Client: This site on a Pseudomonadota helicase has exposed leucine, valine and phenylalanine side chains among charged ones. How does a helical minibinder cover the greasy surface while accommodating the charges?

The target: MKFKLLLWILAKLLQRAIHKDAQCARYVKNRTLEFQIQTSDGAGRHFHIGNGKVRSAAGLTTSPQFTLIFKDAAKGFAVLSAKESKDAFLNALRSEELVICGDFVEVLWFQGLTDFLQPQK

The starting binder, 85 residues long: SKDAERLLIAIERVQYYDESALNFLWELVKKKFPPKVAEKAREILKKMKKLVKEFKKDEENAEEKKEEYKSEFEKLKEELKKVLQ

Structure prediction before any mutation:
């Protein structure tokens, strides 16, 4: 399934960005965050950021600080792989194809983290 | 309410140079507040977005006027928090 593979890759890309980019490492420094990304039918991964590292595992966790819920895997894949990811995110939120549960303050921080994955960094 | 308290925290974190964060806040306000309150917030968010766009366009003076843009943006953040309380 393309969506679950993309989530696994996302964790690896974030980890590489932290390793290669000192600004990214500083952005993540002293942060501890657990979150998850899923489809409405419950398929997804959870992520842990701590001690300057990003880890992920298949499935959902019990106490994530936030959950991103996409309507389905195709929408999740389209948004997360979009060239203009922030615009895709907002459009999905407007159309209710993406629902945010939990701490949207930390979602703002996460969006800033994903900026380090953009080509023009 | 808890949503209002968290939104006030999110507003505090938004920077004077970050238009996408303002767009995100607007989507949250539309979903979380009654239309009458949301419309008052919209007017303030429009002013904030205008300020961000002016900062980005002011290439020659942006760094020199950075504190001026930040100060005006912070005033608008306080107005926004008032409307949402």
């Amino acid at each position: 399934m393309k969506f679950k593979l993309l989530l696994w890759i996302l964790a690896k890309l974030l980890q590489r960005a932290i390793h290669k980019d000192a600004q990214c490492a500083r952005y993540v420094k002293n942060r501890t965050l657990e979150f998850q990304i899923q489809t409405s039918d419950g398929a997804g991964r959870h992520f842990h950021i701590g001690n300057g590292k990003v880890r992920s595992a298949a499935g959902l966790t019990t106490s994530p600080q936030f959950t991103l819920i996409f309507k389905d895997a195709a929408k999740g894949f389209a948004v997360l792989s979009a060239k203009e990811s922030k615009d895709a995110f907002l459009n999905a939120l407007r159309s209710e194809e993406l629902v945010i549960c939990g701490d949207f303050v930390e979602v703002l921080w996460f969006q800033g983290l994903t900026d380090f994955l953009q080509p023009q960094k | 309410s808890k949503d209002a308290e968290r939104l006030l925290i999110a507003i505090e974190r938004v920077q004077y140079y970050d238009e996408s964060a303002l767009n995100f806040l607007w989507e949250l306000v539309k979903k979380k507040f009654p239309p009458k309150v949301a419309e008052k917030a919209r007017e303030i968010l429009k002013k904030m977005k205008k300020l961000v766009k002016e900062f980005k366009k002011d290439e020659e003076n942006a760094e020199e006027k950075k504190e001026e843009y930040k100060s005006e943006f912070e005033k608008l953040k306080e107005e926004l928090k008032k409307v949402l309380q």

Consultant: Each variant can be compared with the running best, initially that starting binder. All structures and binding effects here are inferred by computation rather than observed.

Client: What does F24V do in the binder's helix 2?

Consultant: It is disfavored by the calculation. F24 lies against target L90, L93, I100, V107 and L108, and with valine there is no reliable model of the complex. Valine is probably too small to span that hydrophobic patch.

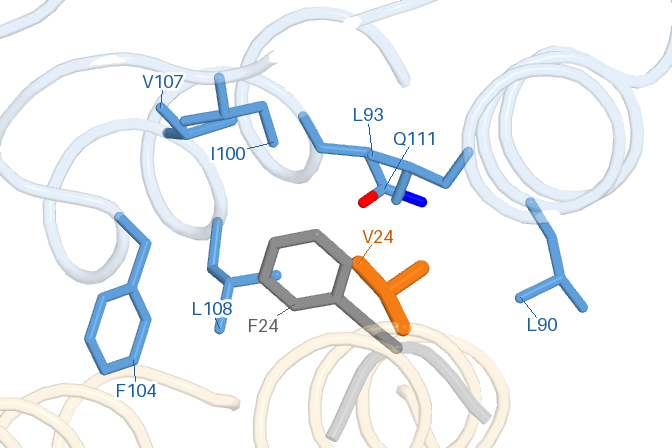
F24V, with the old side chain gray, the new one orange, and target residues including L90, L93 and L108 blue. Here and below, any dashes link polar atoms that lie close in one sampled model; the discussion ignores those that don't recur across predictions.

Client: And A10Y, F24L and K31Y together?

Consultant: The calculation disfavors them. Binder A10 only grazes target V105 and L108, while K31 hydrogen-bonds to the target's L93 backbone and pairs with E96. Replacing both along with the F24 ring leaves the docking uncertain, and no single swap can be blamed.

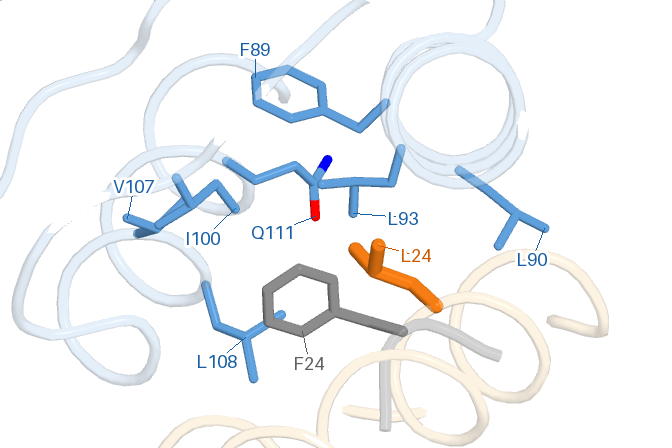
F24L amid target F89, L90, L93 and I100.

Client: How about L7M, R13K and L28R?

Consultant: This trio is disfavored. Binder L7 and L28 rest on target F104, and R13 on V105, but the variant cannot be placed with confidence. A charge beside F104 may be costly, although L28R is not isolated.

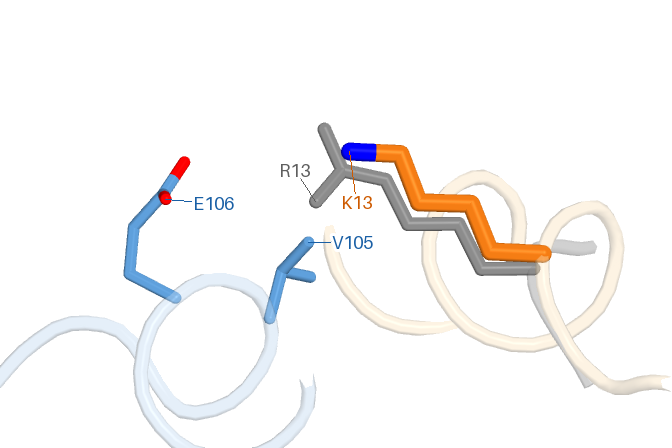
R13K beside target V105 and E106.

Client: What of A10V, F24D and L28Y?

Consultant: They are disfavored, with no dependable binding geometry. Aspartate would put a carboxylate on the greasy patch F24 covers, a plausible penalty, though the swaps near target V105 and F104 may contribute.

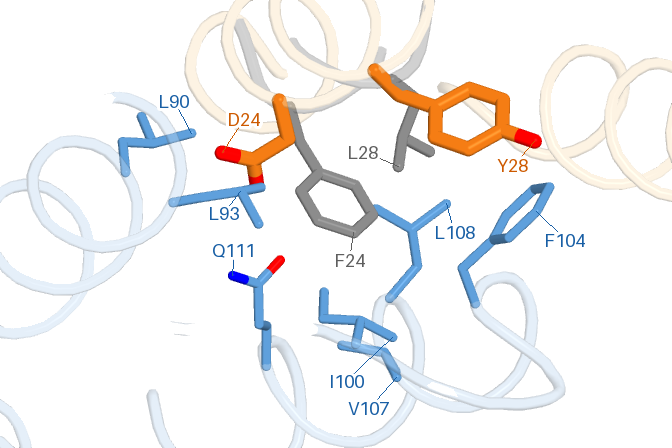
F24D and L28Y, laid onto the earlier design's pose, near target L93, I100 and F104.

Client: What about R13T alone, in helix 1?

Consultant: The calculation disfavors it, so the start remains the running best. Arginine leans on target V105, whereas the threonine variant has no clear placement. A short, branched side chain may lack the reach.

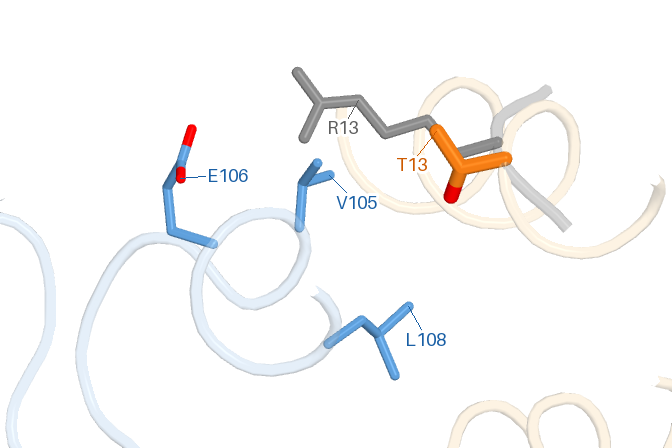
R13T near target V105, E106 and L108.

Client: How do I9K, N23L and K46E fare?

Consultant: They are favored by the calculation and all enter the running best. Binder position 9 loosens its contact with target V105, position 23 stays on L90, and position 46, in helix 3, has no lasting contact either way. Binder R6 also gains target G102. Leucine plausibly suits L90 better than polar asparagine does, but the credit belongs to the set.

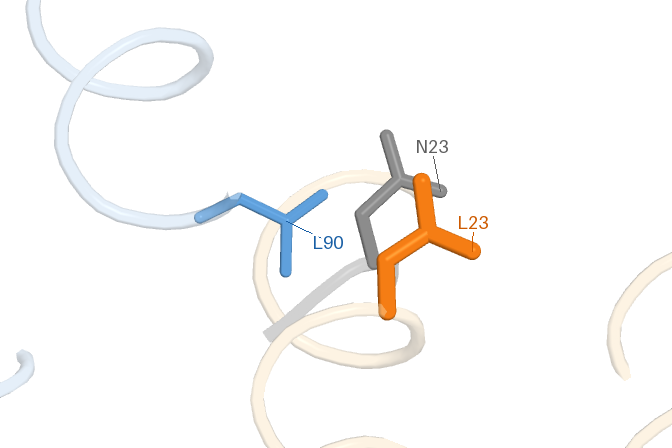
N23L against target L90.

Client: From there, what about R13A, E27L and L28V?

Consultant: That variant is strongly disfavored and has no trustworthy pose. In the running best, R13 meets target V105, L28 meets L93 and F104, and E27 forms a salt bridge with R94. Lost reach and lost charge could both matter.

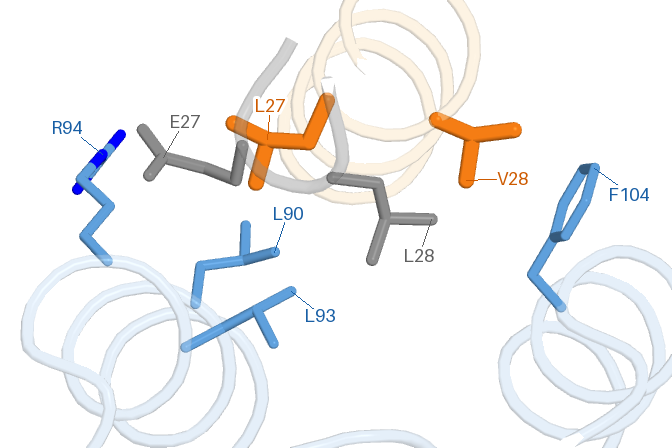
E27L and L28V with target L90, L93, R94 and F104.

Client: And A21E, in helix 2?

Consultant: It is disfavored. Glutamate, like alanine, only brushes target L108, while binder R13 shifts from target V105 to L108. An acid may sit poorly at this nonpolar edge.

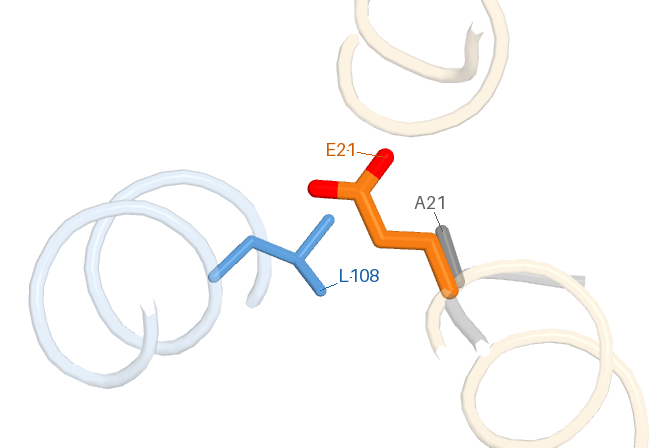
A21E beside target L108.

Client: What if E27R reverses a charge?

Consultant: The calculation strongly disfavors it. E27 lies along target L90, L93 and R94 and pairs with the R94 charge. Arginine would face another positive group, which may explain why no convincing complex emerges.

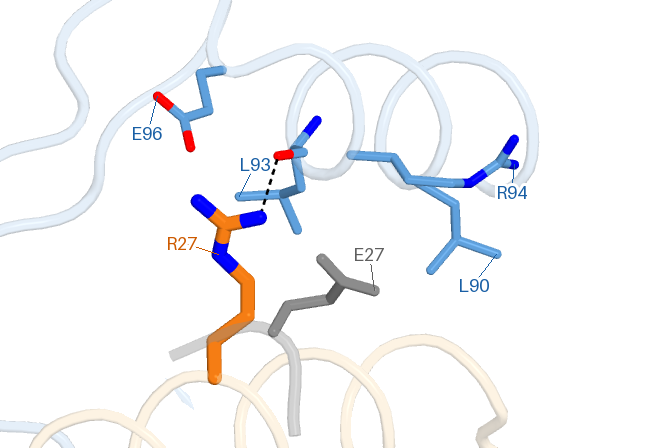
E27R near target L93, R94 and E96.

Client: And the neutral E27Q?

Consultant: It too is strongly disfavored, with the docking unresolved. Glutamine keeps roughly glutamate's shape but cannot form the salt bridge to target R94, suggesting that the negative charge itself matters.

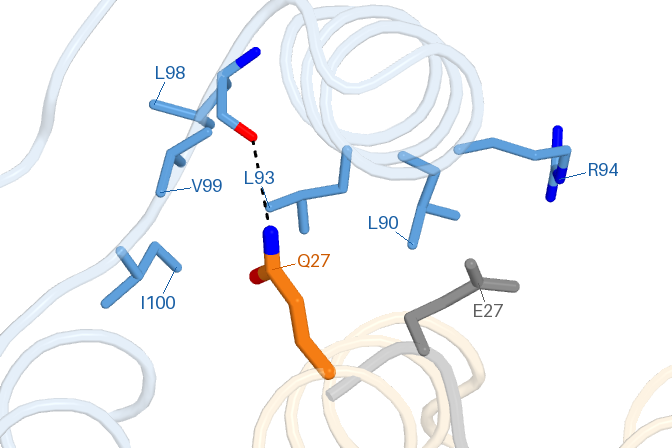
E27Q near target L90, L93 and R94.

Client: What does K32Y do, further along helix 2?

Consultant: This swap is disfavored. Lysine skims target I100 and F104; tyrosine hydrogen-bonds to the I100 backbone and presses on F104. However, binder K31 loses its hydrogen bond and packing with target L93 and its salt bridge with E96. The new contacts seem to cost more than they return.

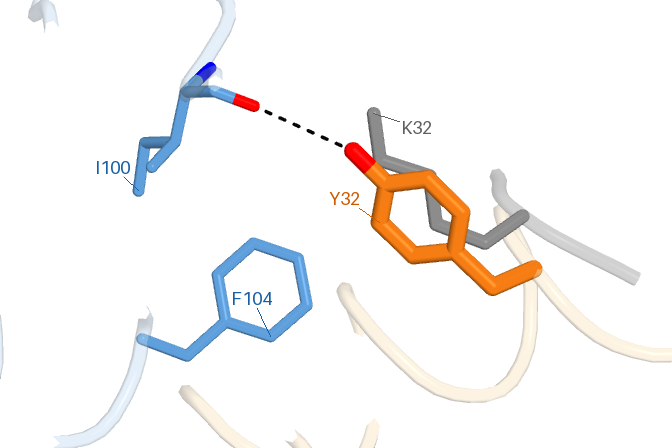
K32Y beside target I100 and F104.

Client: How does A21M compare?

Consultant: It is strongly disfavored by the calculation. Alanine scarcely meets target L108, and with methionine the binder has no settled placement. Together with A21E, this suggests little room for a longer side chain.

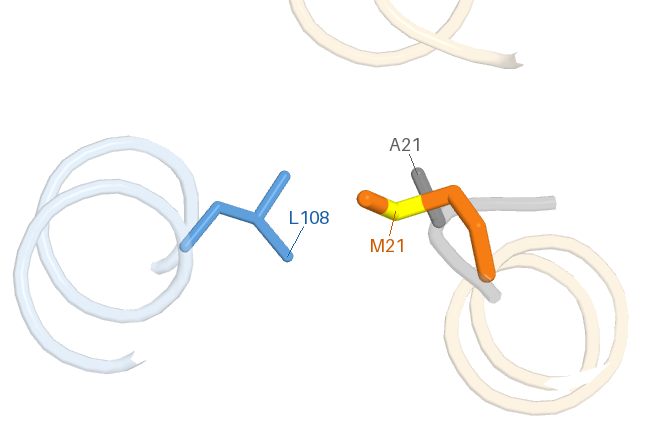
A21M next to target L108.

Client: What about S20W, also in helix 2?

Consultant: The calculation strongly favors it, and it joins the running best. Serine hardly reaches target K86. Tryptophan hydrogen-bonds to the K86 backbone and nestles against K86, F89, L90 and Q111, while binder F24 gains contact with target L90 and F104. The indole offers both a broad nonpolar face and an NH donor, apparently a good match for this mixed surface.

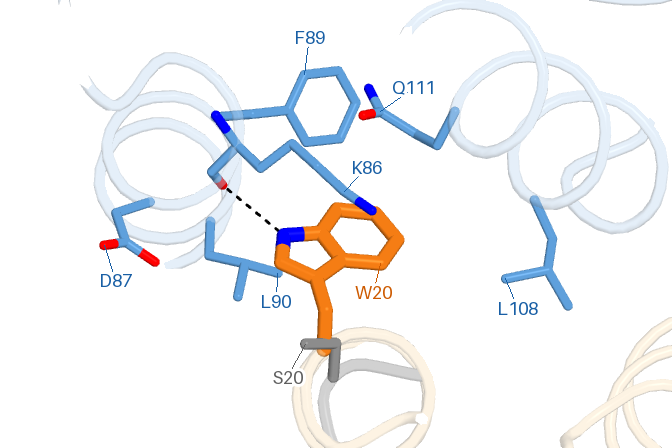
S20W among target K86, F89, L90 and Q111.

Client: And K31Y on its own?

Consultant: It is disfavored. Tyrosine hydrogen-bonds to the target's R94 backbone and touches E96, but gives up lysine's L93 contacts and E96 salt bridge. A flexible, positive side chain seems better suited here.

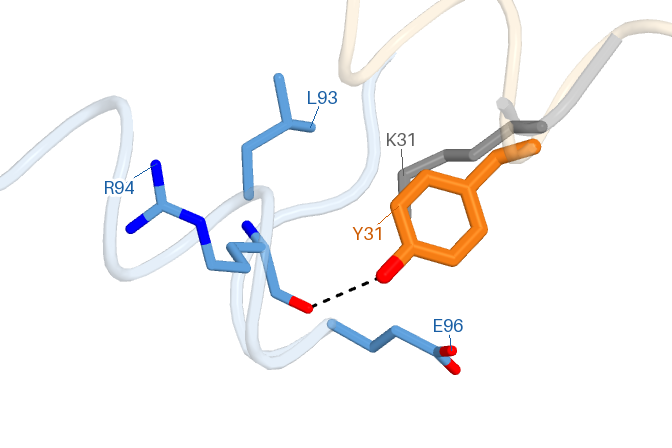
K31Y with target L93, R94 and E96.

Client: What happens with W20Q?

Consultant: That is strongly disfavored. Glutamine still touches target K86 but loses the backbone hydrogen bond and the packing with F89, L90 and Q111. Binder F24 also loses target L90 and F104, so the indole may help seat its neighbor.

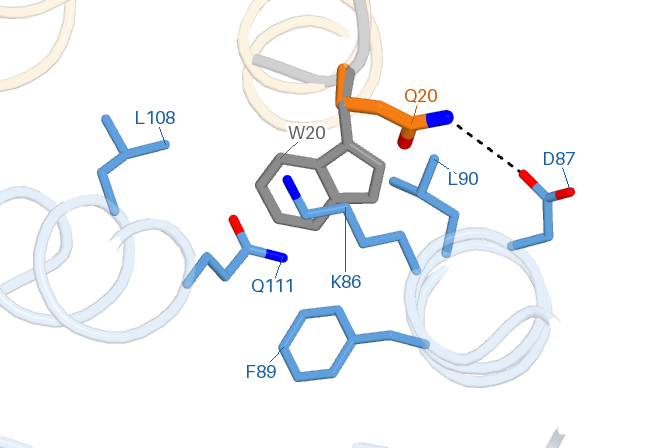
W20Q near target K86, F89, L90 and Q111.

Client: How about L7V, L23V and L28W?

Consultant: The calculation disfavors the combination. Binder V7 and V23 keep target F104 and L90 respectively, and W28 reaches I100 as well as F104, but binder K31 loses its hydrogen bond to target L93. Either the shorter valines or the bulky ring could be responsible.

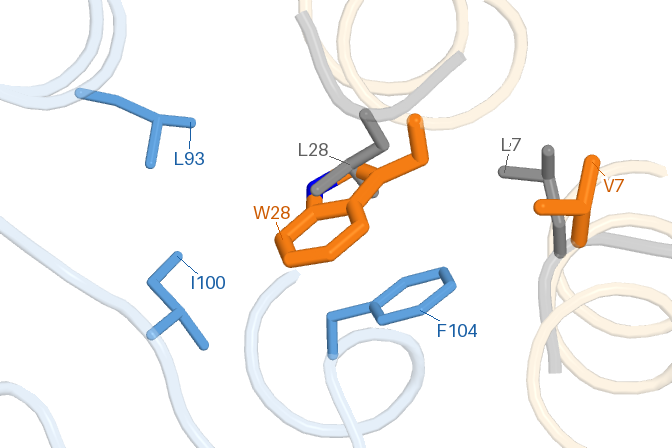
L28W and L7V with target L93, I100 and F104.

Client: What does R13K do by itself?

Consultant: It is favored and is carried into the running best. Lysine keeps the contact with target V105 without arginine's close approach to target R31, so it may ease repulsion despite also being positive. Binder A10 gains target F104, while binder R6 loses D103 and F24 loses F104. This swap also appears in a disfavored trio, showing how little a group's result says about each member.

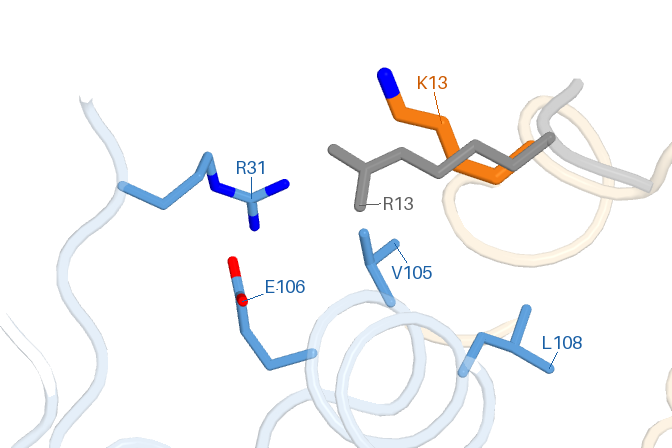
R13K with target R31, V105, E106 and L108.

Client: And W20N?

Consultant: It is strongly disfavored by the calculation. Asparagine touches target K86 and hydrogen-bonds to Q111, but loses F89, L90 and the K86 backbone bond. As with glutamine, a small amide apparently cannot replace the ring's surface.

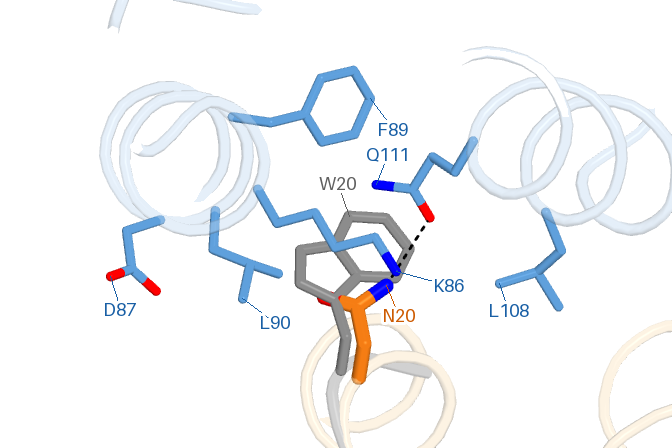
W20N near target K86, F89, L90 and Q111.

Client: What about R6M, E27L and L28P?

Consultant: The calculation strongly disfavors them. Binder position 6 trades target G102 for D103 while keeping F104, L27 still meets L93 and R94, and P28 still meets F104. Binder K31 loses its hydrogen bond to target L93. These modest contact changes hardly explain so large a drop; proline straining helix 2 and the missing acid are both candidates.

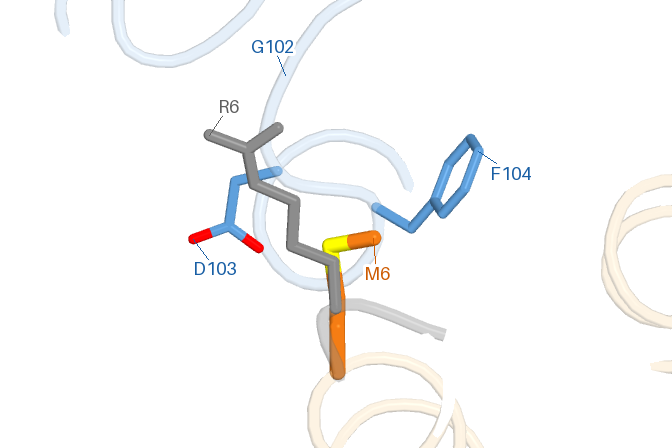
R6M beside target G102, D103 and F104.

Client: Which design ranks highest overall?

Consultant: The one carrying I9K, R13K, S20W, N23L and K46E, which is strongly favored over the start and has a confidently predicted interface.

Its sequence: SKDAERLLKAIEKVQYYDEWALLFLWELVKKKFPPKVAEKAREILEKMKKLVKEFKKDEENAEEKKEEYKSEFEKLKEELKKVLQ

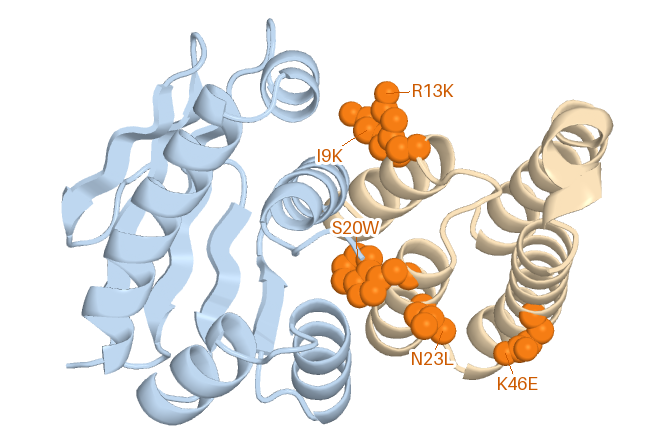
The final complex, with the target pale blue, the binder pale orange and side chains that differ from the start as orange spheres.

Client: So what does this target want from a binder?

Consultant: The predictions favor an aromatic center on helix 2: W20 against target K86, F89, L90 and Q111, and F24 across the hydrophobic patch around L93, I100 and L108. Binder leucines flank it, L23 on target L90, and L7 and L28 on F104. At the rim, they favor an acid at binder position 27 near target R94, although the final model shows packing there without the salt bridge. They also favor lysine at binder position 31, by the target's L93 backbone and E96, and lysine at 13, on V105.

They disfavor small replacements for either aromatic ring, a neutral or positive residue at 27, longer side chains at 21, threonine at 13, and tyrosine at 31 or 32, where a new hydrogen bond comes at the expense of existing contacts.